User: The target is the ancillary SecYEG translocon subunit from Aquisalimonas.

Target sequence: MSDEEQVEKLREWWQEHGRAVIAGIIIAVGGVIGWQQWGAYQDRQAEAASATYMQFVEARDTGADADTVVRRGQRVLDDFGSSTYAAMAGMQLATYQAQQDAADDAVDTLQWVIDNAADKPFRDLARLRLAQIHYGHDRLDDALAVLEDAEDGPYEGRYEELRGDIHAARGDREEARTAYRNALDADAVSGMRRTLIELKLNEMGGEASA

Starting minibinder: SSLSGLSEEELKKVFTVMANVLAEIKEIEENGNEDDEEDKEKARLLTALMSFLALAVANGDEDEVQLALRAFSN

A model of the two together, with the target as the first chain:
Amino acid sequence: MSDEEQVEKLREWWQEHGRAVIAGIIIAVGGVIGWQQWGAYQDRQAEAASATYMQFVEARDTGADADTVVRRGQRVLDDFGSSTYAAMAGMQLATYQAQQDAADDAVDTLQWVIDNAADKPFRDLARLRLAQIHYGHDRLDDALAVLEDAEDGPYEGRYEELRGDIHAARGDREEARTAYRNALDADAVSGMRRTLIELKLNEMGGEASA
Amino acid sequence: SSLSGLSEEELKKVFTVMANVLAEIKEIEENGNEDDEEDKEKARLLTALMSFLALAVANGDEDEVQLALRAFSN
């Protein structure tokens, strides 16, 4: 087995390197503990985010008073803002606020989704909705400004259709026709939506033919 | 809000996806390991997405429906 000479070499090695070995073990143990606590924290946060979101959904679906619905929706955003639940809640809260004729609140909520939602598709839809609210309130320059920040994604055809609507409202018929054509060229245009956009384009070109 | 904002074809696709997602949630709940947080979070997220989709359908909001359908595909 080990003889006295091997034991002495091990003791000498420990005297030379023992501090580094202990430090390495402490760092490794600390890393494992930190990783385990982070995982447990993440699990509790996910469960709490889901439950908080469902309380918002319940209040909305059972017709609770508007202050309760808004408060529960806002809690998801405030407490769980990095979660997909907050992105979903933000979109649905903004829709609810718009339905309650609280357009300024809906604008704030949609801006929050644009700035904070982790999931790009939710940010892209929030941009569309924000521009639509501005358009619906005749804030045409604000609507265009929101669309200028738009990124490539599944809503490009919808953005171009809305640009067309905004330009049509401004009397800028050539710009409206260009935007509607761009919308028709987008891959996401469905059969019924395509027909509606073609009708809008024809109205802009029908004016030129009248 | 109105369900008539969606085409019959879109509604059929939505109901097919909803049925498939409900079956997946049930499978996770019946066969999932209680200590597997990934399975539990998947079931919670799918449930929340189902609620989101249901409201989008109730409002006739085609854009939110497509967002939800895309989220289920991932």
């Amino acid at each position: 087995m080990s003889d006295e000479e091997q034991v002495e070499k091990l003791r000498e090695w420990w005297q030379e390197h023992g501090r580094a070995v202990i430090a390495g073990i402490i760092i490794a143990v600390g890393g494992v503990i930190g990783w385990q606590q982070w995982g447990a924290y993440q699990d509790r946060q996910a469960e709490a985010a889901s439950a908080t979101y469902m309380q918002f959904v319940e209040a909305r679906d059972t017709g609770a008073d508007a202050d309760t619905v808004v408060r529960r929706g806002q809690r998801v955003l405030d407490d769980f803002g990095s979660s997909t639940y907050a992105a979903m809640a933000g979109m649905q809260l903004a829709t609810y606020q718009a339905q309650q004729d609280a357009a300024d609140d809906a604008v704030d909520t949609l801006q929050w989704v644009i700035d904070n939602a982790a999931d790009k598709p939710f940010r892209d839809l929030a941009r569309l909705r924000l521009a639509q609210i501005h358009y619906g309130h005749d804030r045409l320059d604000d609507a265009l400004a929101v669309l200028e920040d738009a990124e490539d994604g599944p809503y490009e055809g919808r953005y171009e259709e809305l640009r067309g609507d905004i330009h049509a409202a401004r009397g800028d018929r050539e710009e409206a026709r260009t935007a509607y054509r761009n919308a028709l060229d987008a891959d996401a245009v469905s059969g019924m939506r395509r027909t509606l956009i073609e009708l809008k384009l024809n109205e802009m070109g029908g004016e030129a033919s009248a | 809000s109105s369900l008539s904002g969606l085409s019959e074809e879109e509604l059929k696709k939505v109901f097919t996806v909803m049925a498939n997602v409900l079956a997946e949630i049930k499978e996770i709940e019946e066969n999932g390991n209680e200590d597997d947080e990934e399975d539990k979070e998947k079931a919670r997220l799918l449930t929340a997405l189902m609620s989101f989709l249901a409201l989008a359908v109730a409002n006739g909001d085609e854009d939110e429906v497509q967002l939800a359908l895309r989220a289920f595909s991932n």

Advisor: All structures and binding effects discussed here are computed predictions, with no experimental measurements behind them.

User: With the starting binder as the reference, what do A48G, L55I and D61S do together?

Advisor: Binder A48 rests against target Y53 and Y85, L55 touches target Q92, and D61 forms a salt bridge with target R129. Predicted binding is reduced. G48 only grazes the target, I55 shifts to target V57 and R60, and S61 loses the bridge. Lost packing or charge pairing could be responsible, as could glycine's tendency to loosen a helix.

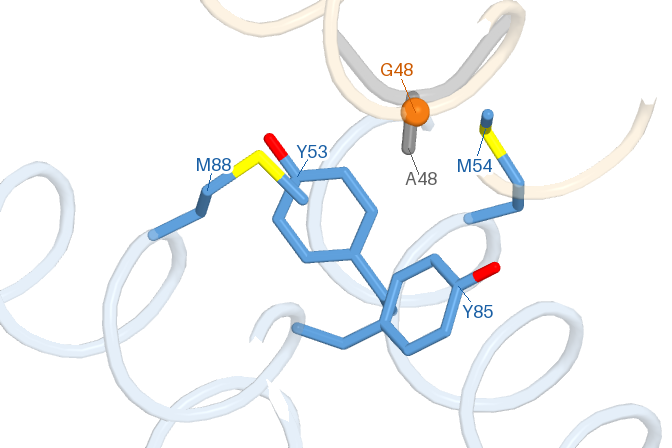
A48G beside target Y53, M54, Y85 and M88, with the old side chain gray, the new orange and target residues blue. The close-ups each come from a single predicted structure, whose polar contacts are dashed; only those that persist from model to model count as bonds in the text.

User: What about R44Q, L45V and F52Y?

Advisor: R44 lies against target E47 and S50, L45 against target T84 and Y85, and F52 among target M88, M91, Q92 and F122. This variant ranks far lower. Q44 trades its packing for a backbone hydrogen bond to target Y85, V45 loses such a bond, and Y52 leaves target M91 and F122. The added hydroxyl may suit that largely nonpolar patch poorly, though its effect is not isolated.

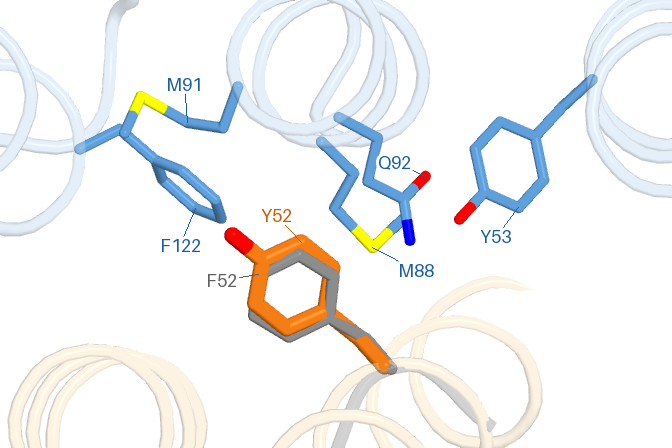
F52Y among target M88, M91, Q92 and F122.

User: And L45V with E41K and R70H?

Advisor: Binder E41 and L45 both hydrogen-bond to target Y85, while R70 touches target P154. The combination ranks lower. K41 has no stable partner, V45 only brushes target Y85, and H70 moves to target P121. A looser hold on the tyrosine is a plausible cause.

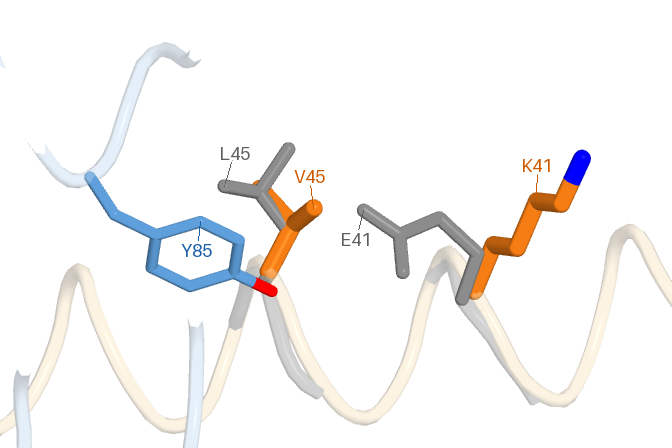
L45V and E41K around target Y85.

User: What does A71M do?

Advisor: A71, in the binder's third helix, has no lasting contact with the target. Predicted binding is improved, and this variant becomes the reference. M71 reaches target D119 and F122, so the longer, flexible side chain probably covers surface that alanine cannot reach.

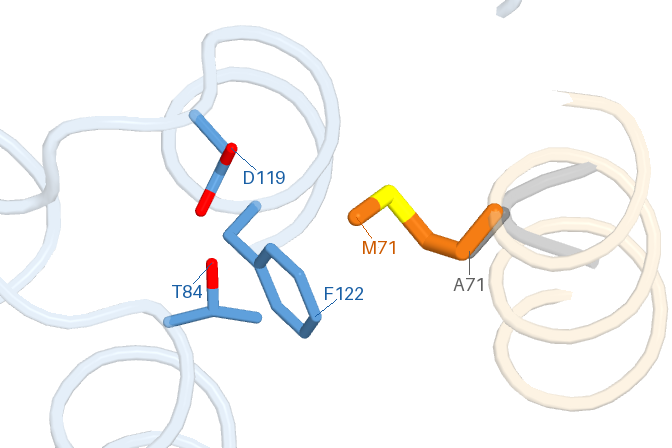
A71M with target T84, D119 and F122.

User: How does A48L fare?

Advisor: A48, in the binder's second helix, faces the rings of target Y53 and Y85. Leucine ranks lower, even though it keeps both contacts and adds target S50 and M54. Binder R44 loses its contact with target S50, suggesting that the extra bulk disturbs a close fit.

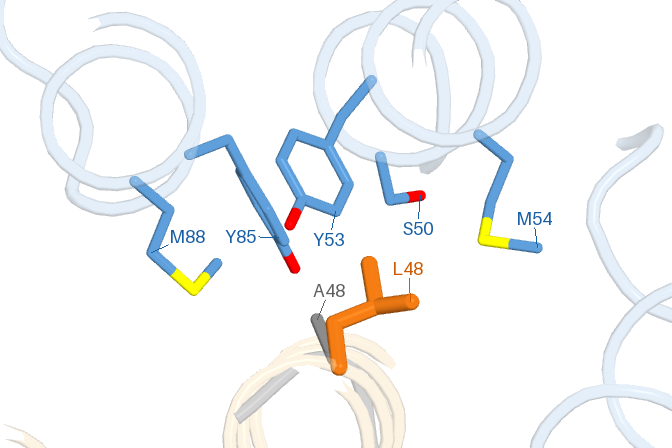
A48L beside target S50, Y53, M54 and Y85.

User: What happens with E37G?

Advisor: Binder E37 sits against target D43, placing two negative charges close together. Predicted binding is essentially unchanged, so the reference stays. G37 makes no stable contact, and any relief from repulsion may be offset by lost packing.

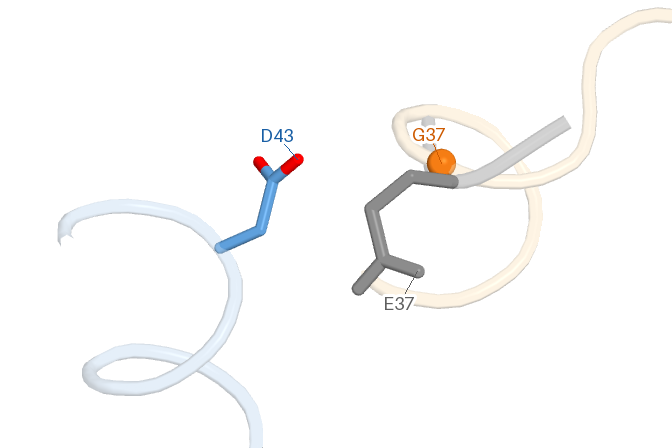
E37G near target D43.

User: What about L67E?

Advisor: L67, in the binder's third helix, nestles against target P121, F122 and L125. The mutation reduces predicted binding. E67 gains a hydrogen bond to target Y155 but leaves F122, and binder D63 loses its salt bridge to target R129. A charge probably fits this hydrophobic patch poorly.

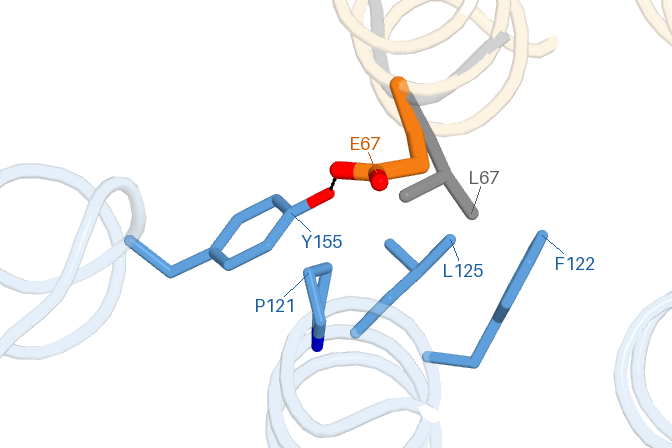
L67E with target P121, F122, L125 and Y155.

User: And L67Y?

Advisor: This replaces the same leucine on target P121, F122 and L125, and it ranks far lower. Y67 retains those partners and hydrogen-bonds to target D119, but binder D63 no longer rests on target L125 and R129. Binder L45 also loses its hydrogen bond. The large ring may push the rest of the interface out of position.

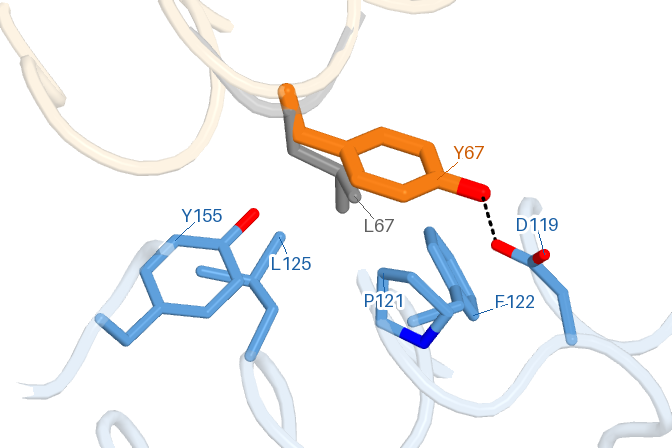
L67Y with target D119, P121, F122 and L125.

User: How does L45K compare?

Advisor: L45 leans on target T84 and Y85, with a backbone hydrogen bond to the latter. Predicted binding is reduced. Lysine preserves the bond but not the packing, which suggests that the nonpolar side chain matters in itself.

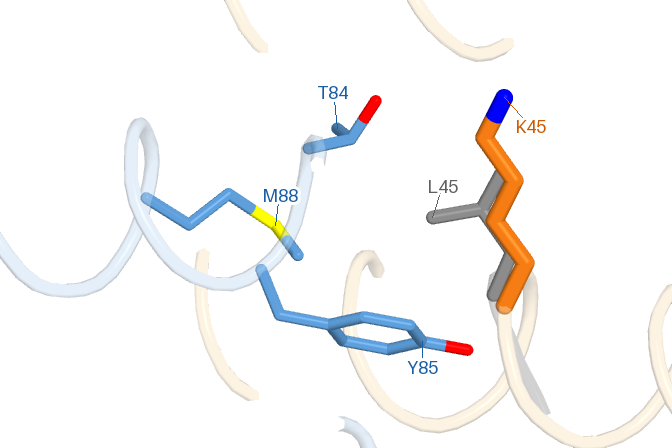
L45K near target T84, Y85 and M88.

User: What if S51T, E62Q and L67K are combined?

Advisor: S51 grazes target V57, E62 pairs with target R193, and L67 covers the patch around target F122. The variant ranks far lower, and its placement is too uncertain to read contacts from. Removing a salt bridge while putting a charge on a hydrophobic patch could explain this.

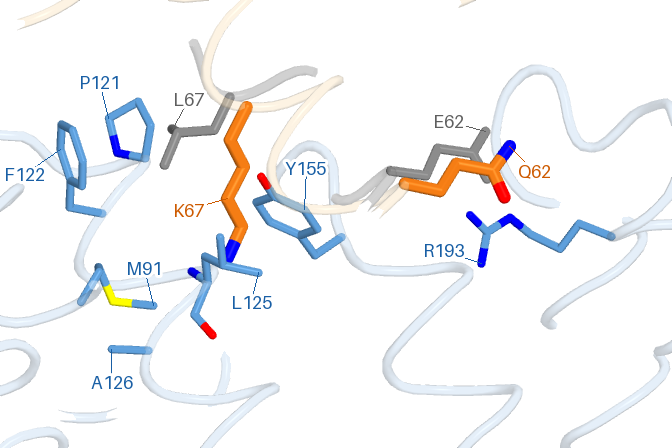
L67K and E62Q, overlaid on the reference pose, with target P121, F122, L125 and R193.

User: And S51T alone?

Advisor: Binder S51 has just that light contact with target V57. With threonine, predicted binding is about the same. T51 only skims target V29, I33, M54 and V57, so the preceding drop more likely stems from E62Q, L67K or both.

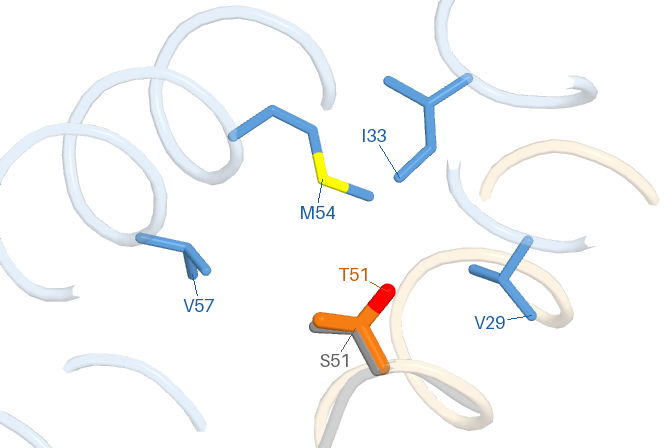
S51T with target V29, I33, M54 and V57.

User: What do E37P, T47V and L55N do?

Advisor: E37 sits by the like-charged target D43, T47 touches target M54, and L55 meets target R60 and Q92. This variant ranks higher and becomes the reference, retaining A71M. P37 rests on target D43, which now forms salt bridges with binder K40 and R44, while V47 and N55 make only glancing contacts. Proline may remove repulsion while keeping the packing that glycine loses, but no mutation can be credited alone.

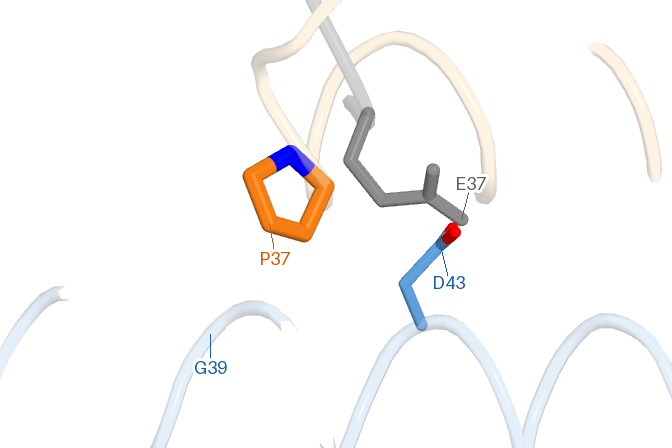
E37P beside target G39 and D43.

User: How about P37N, E62F and L67I?

Advisor: P37 touches target D43, E62 bridges to target R193, and L67 lies on target P121, F122 and L125. Together the mutations reduce predicted binding. I67 keeps the same partners, whereas N37 and F62 have no stable ones. Those losses are likely contributors, although isoleucine's branching could also matter.

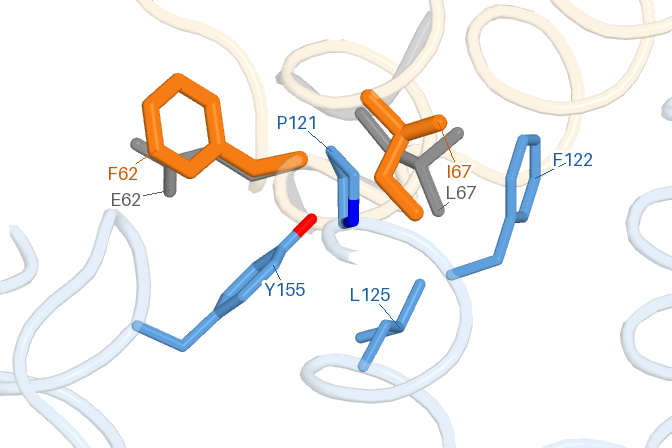
L67I and E62F with target P121, F122, L125 and Y155.

User: What comes of L45M, S51M and E64T?

Advisor: L45 sits on target T84 and Y85, S51 brushes target V57, and E64 skims target M91, T95, L125 and R129. The ranking is effectively unchanged. M45 preserves leucine's contacts, M51 reaches target M54, and T64 stays peripheral. Binder D63 loses its packing against target L125, so small gains and losses may cancel.

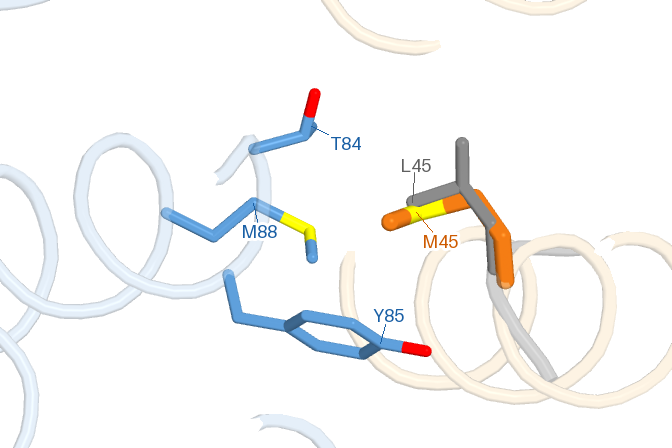
L45M beside target T84, Y85 and M88.

User: And E64T with L22K and K40R?

Advisor: Binder E64 touches the target lightly, L22 in the first helix has no stable target partner, and K40 pairs with target D43. Predicted binding stays level. R40 keeps the salt bridge, consistent with either positive side chain serving here. K22 remains off the interface, and T64 grazes target L125 and R129.

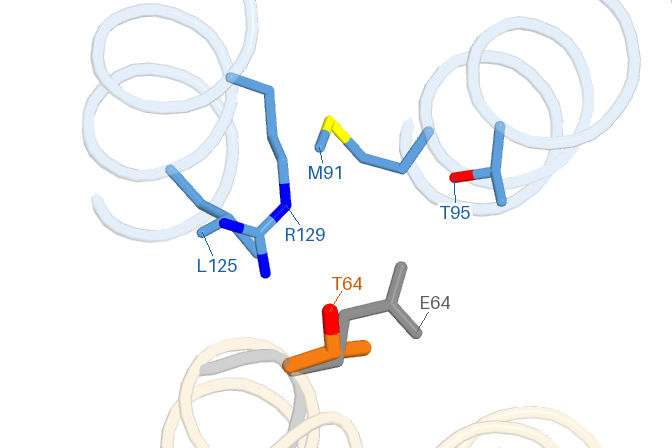
E64T near target M91, T95, L125 and R129.

User: What does L45M do by itself?

Advisor: The leucine contacts target T84 and Y85, and replacing it leaves predicted binding about unchanged. Methionine reproduces both the packing and the backbone hydrogen bond, probably because it is similarly sized and nonpolar.

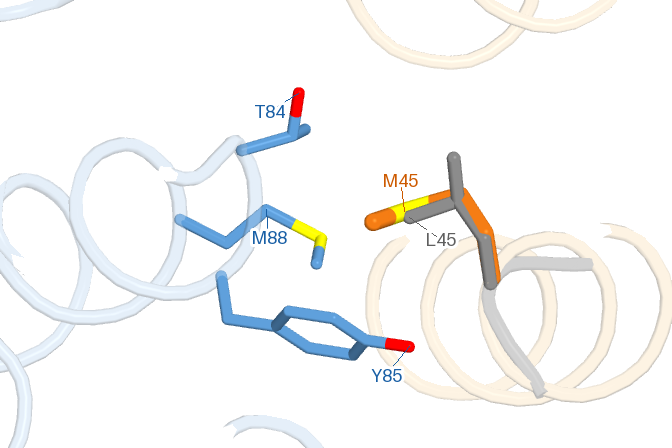
L45M with target T84, Y85 and M88.

User: What about D39L, S51M and E64T?

Advisor: Binder D39 has no lasting target contact, and S51 and E64 have only faint ones. This variant ranks alongside the reference, which stays in place. L39 finds no partner, M51 again meets target M54, and T64 remains marginal. Binder D63 loses contact with target L125, perhaps offsetting any gain.

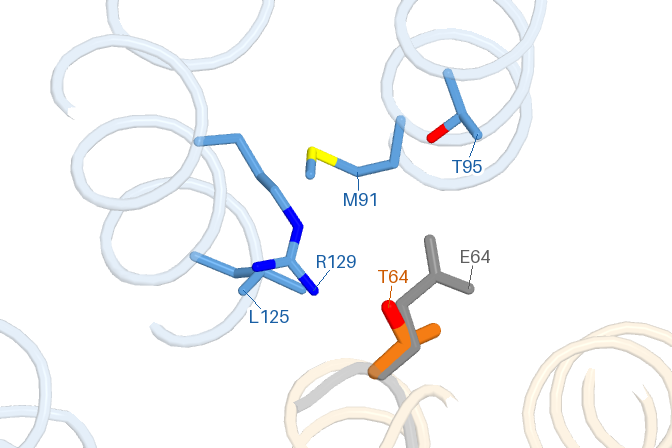
E64T beside target M91, T95, L125 and R129.

User: And K40I, F52P and E64I?

Advisor: K40 bridges to target D43, F52 sits against target M88, Q92 and F122, and E64 lies at the edge of the interface. Predicted binding is greatly reduced, and no reliable bound arrangement emerges. Proline removes the aromatic ring and may distort the second helix, though the other mutations could contribute too.

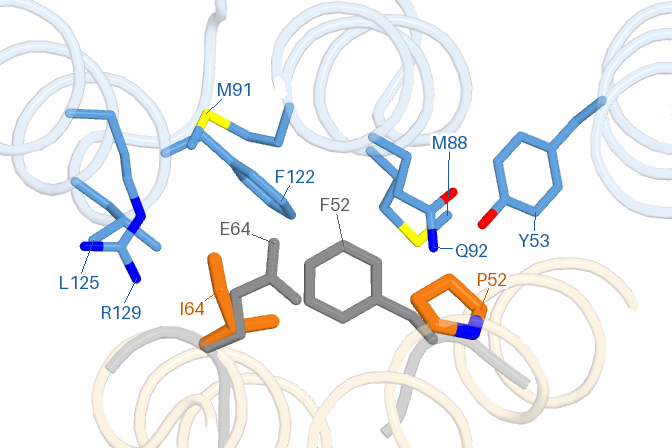
F52P and E64I, overlaid on the reference pose, with target M88, Q92, F122 and R129.

User: Which design ranks highest overall?

Advisor: The one carrying E37P, T47V, L55N and A71M. It ranks far higher than the start, and its interface is predicted with confidence.

Final sequence: SSLSGLSEEELKKVFTVMANVLAEIKEIEENGNEDDPEDKEKARLLVALMSFLANAVANGDEDEVQLALRMFSN

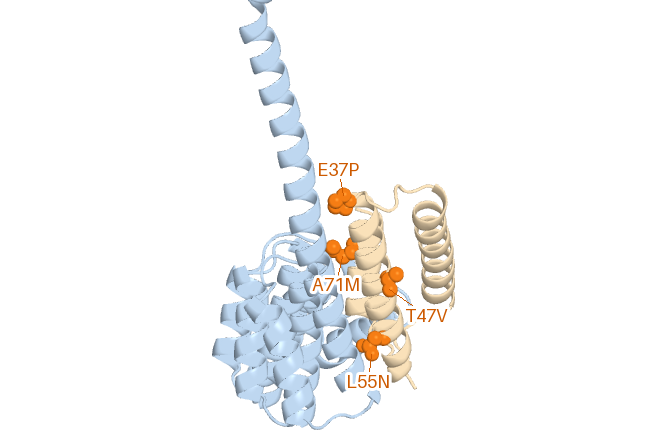
The final complex, with the target pale blue, the binder pale orange and side chains that differ from the start as orange spheres.

User: What does this target want from a binder?

Advisor: The predictions favor a closely fitted nonpolar face on the binder's second and third helices. That means leucine or methionine at 45 against target T84 and Y85, and a small alanine at 48 against target Y53 and Y85. Binder L49 and F52 cover target M88, although F52 is only changed alongside other residues. Leucine at 67 suits target P121, F122 and L125, and methionine at 71 extends that patch.

Around this core, the favored design complements the target's charges. Binder D61, E62 and D63 meet target R129, R193 and R158, while binder K40 and R44 pair with target D43 beside an uncharged binder P37. Binder positions 22, 39, 51 and 64 appear tolerant of some changes.

The predictions argue against lysine at 45, glutamate or tyrosine at 67, extra bulk at 48 and, less directly, replacing F52 or removing the acidic partners of the target's arginines. An added contact appears to help only when the surrounding fit survives.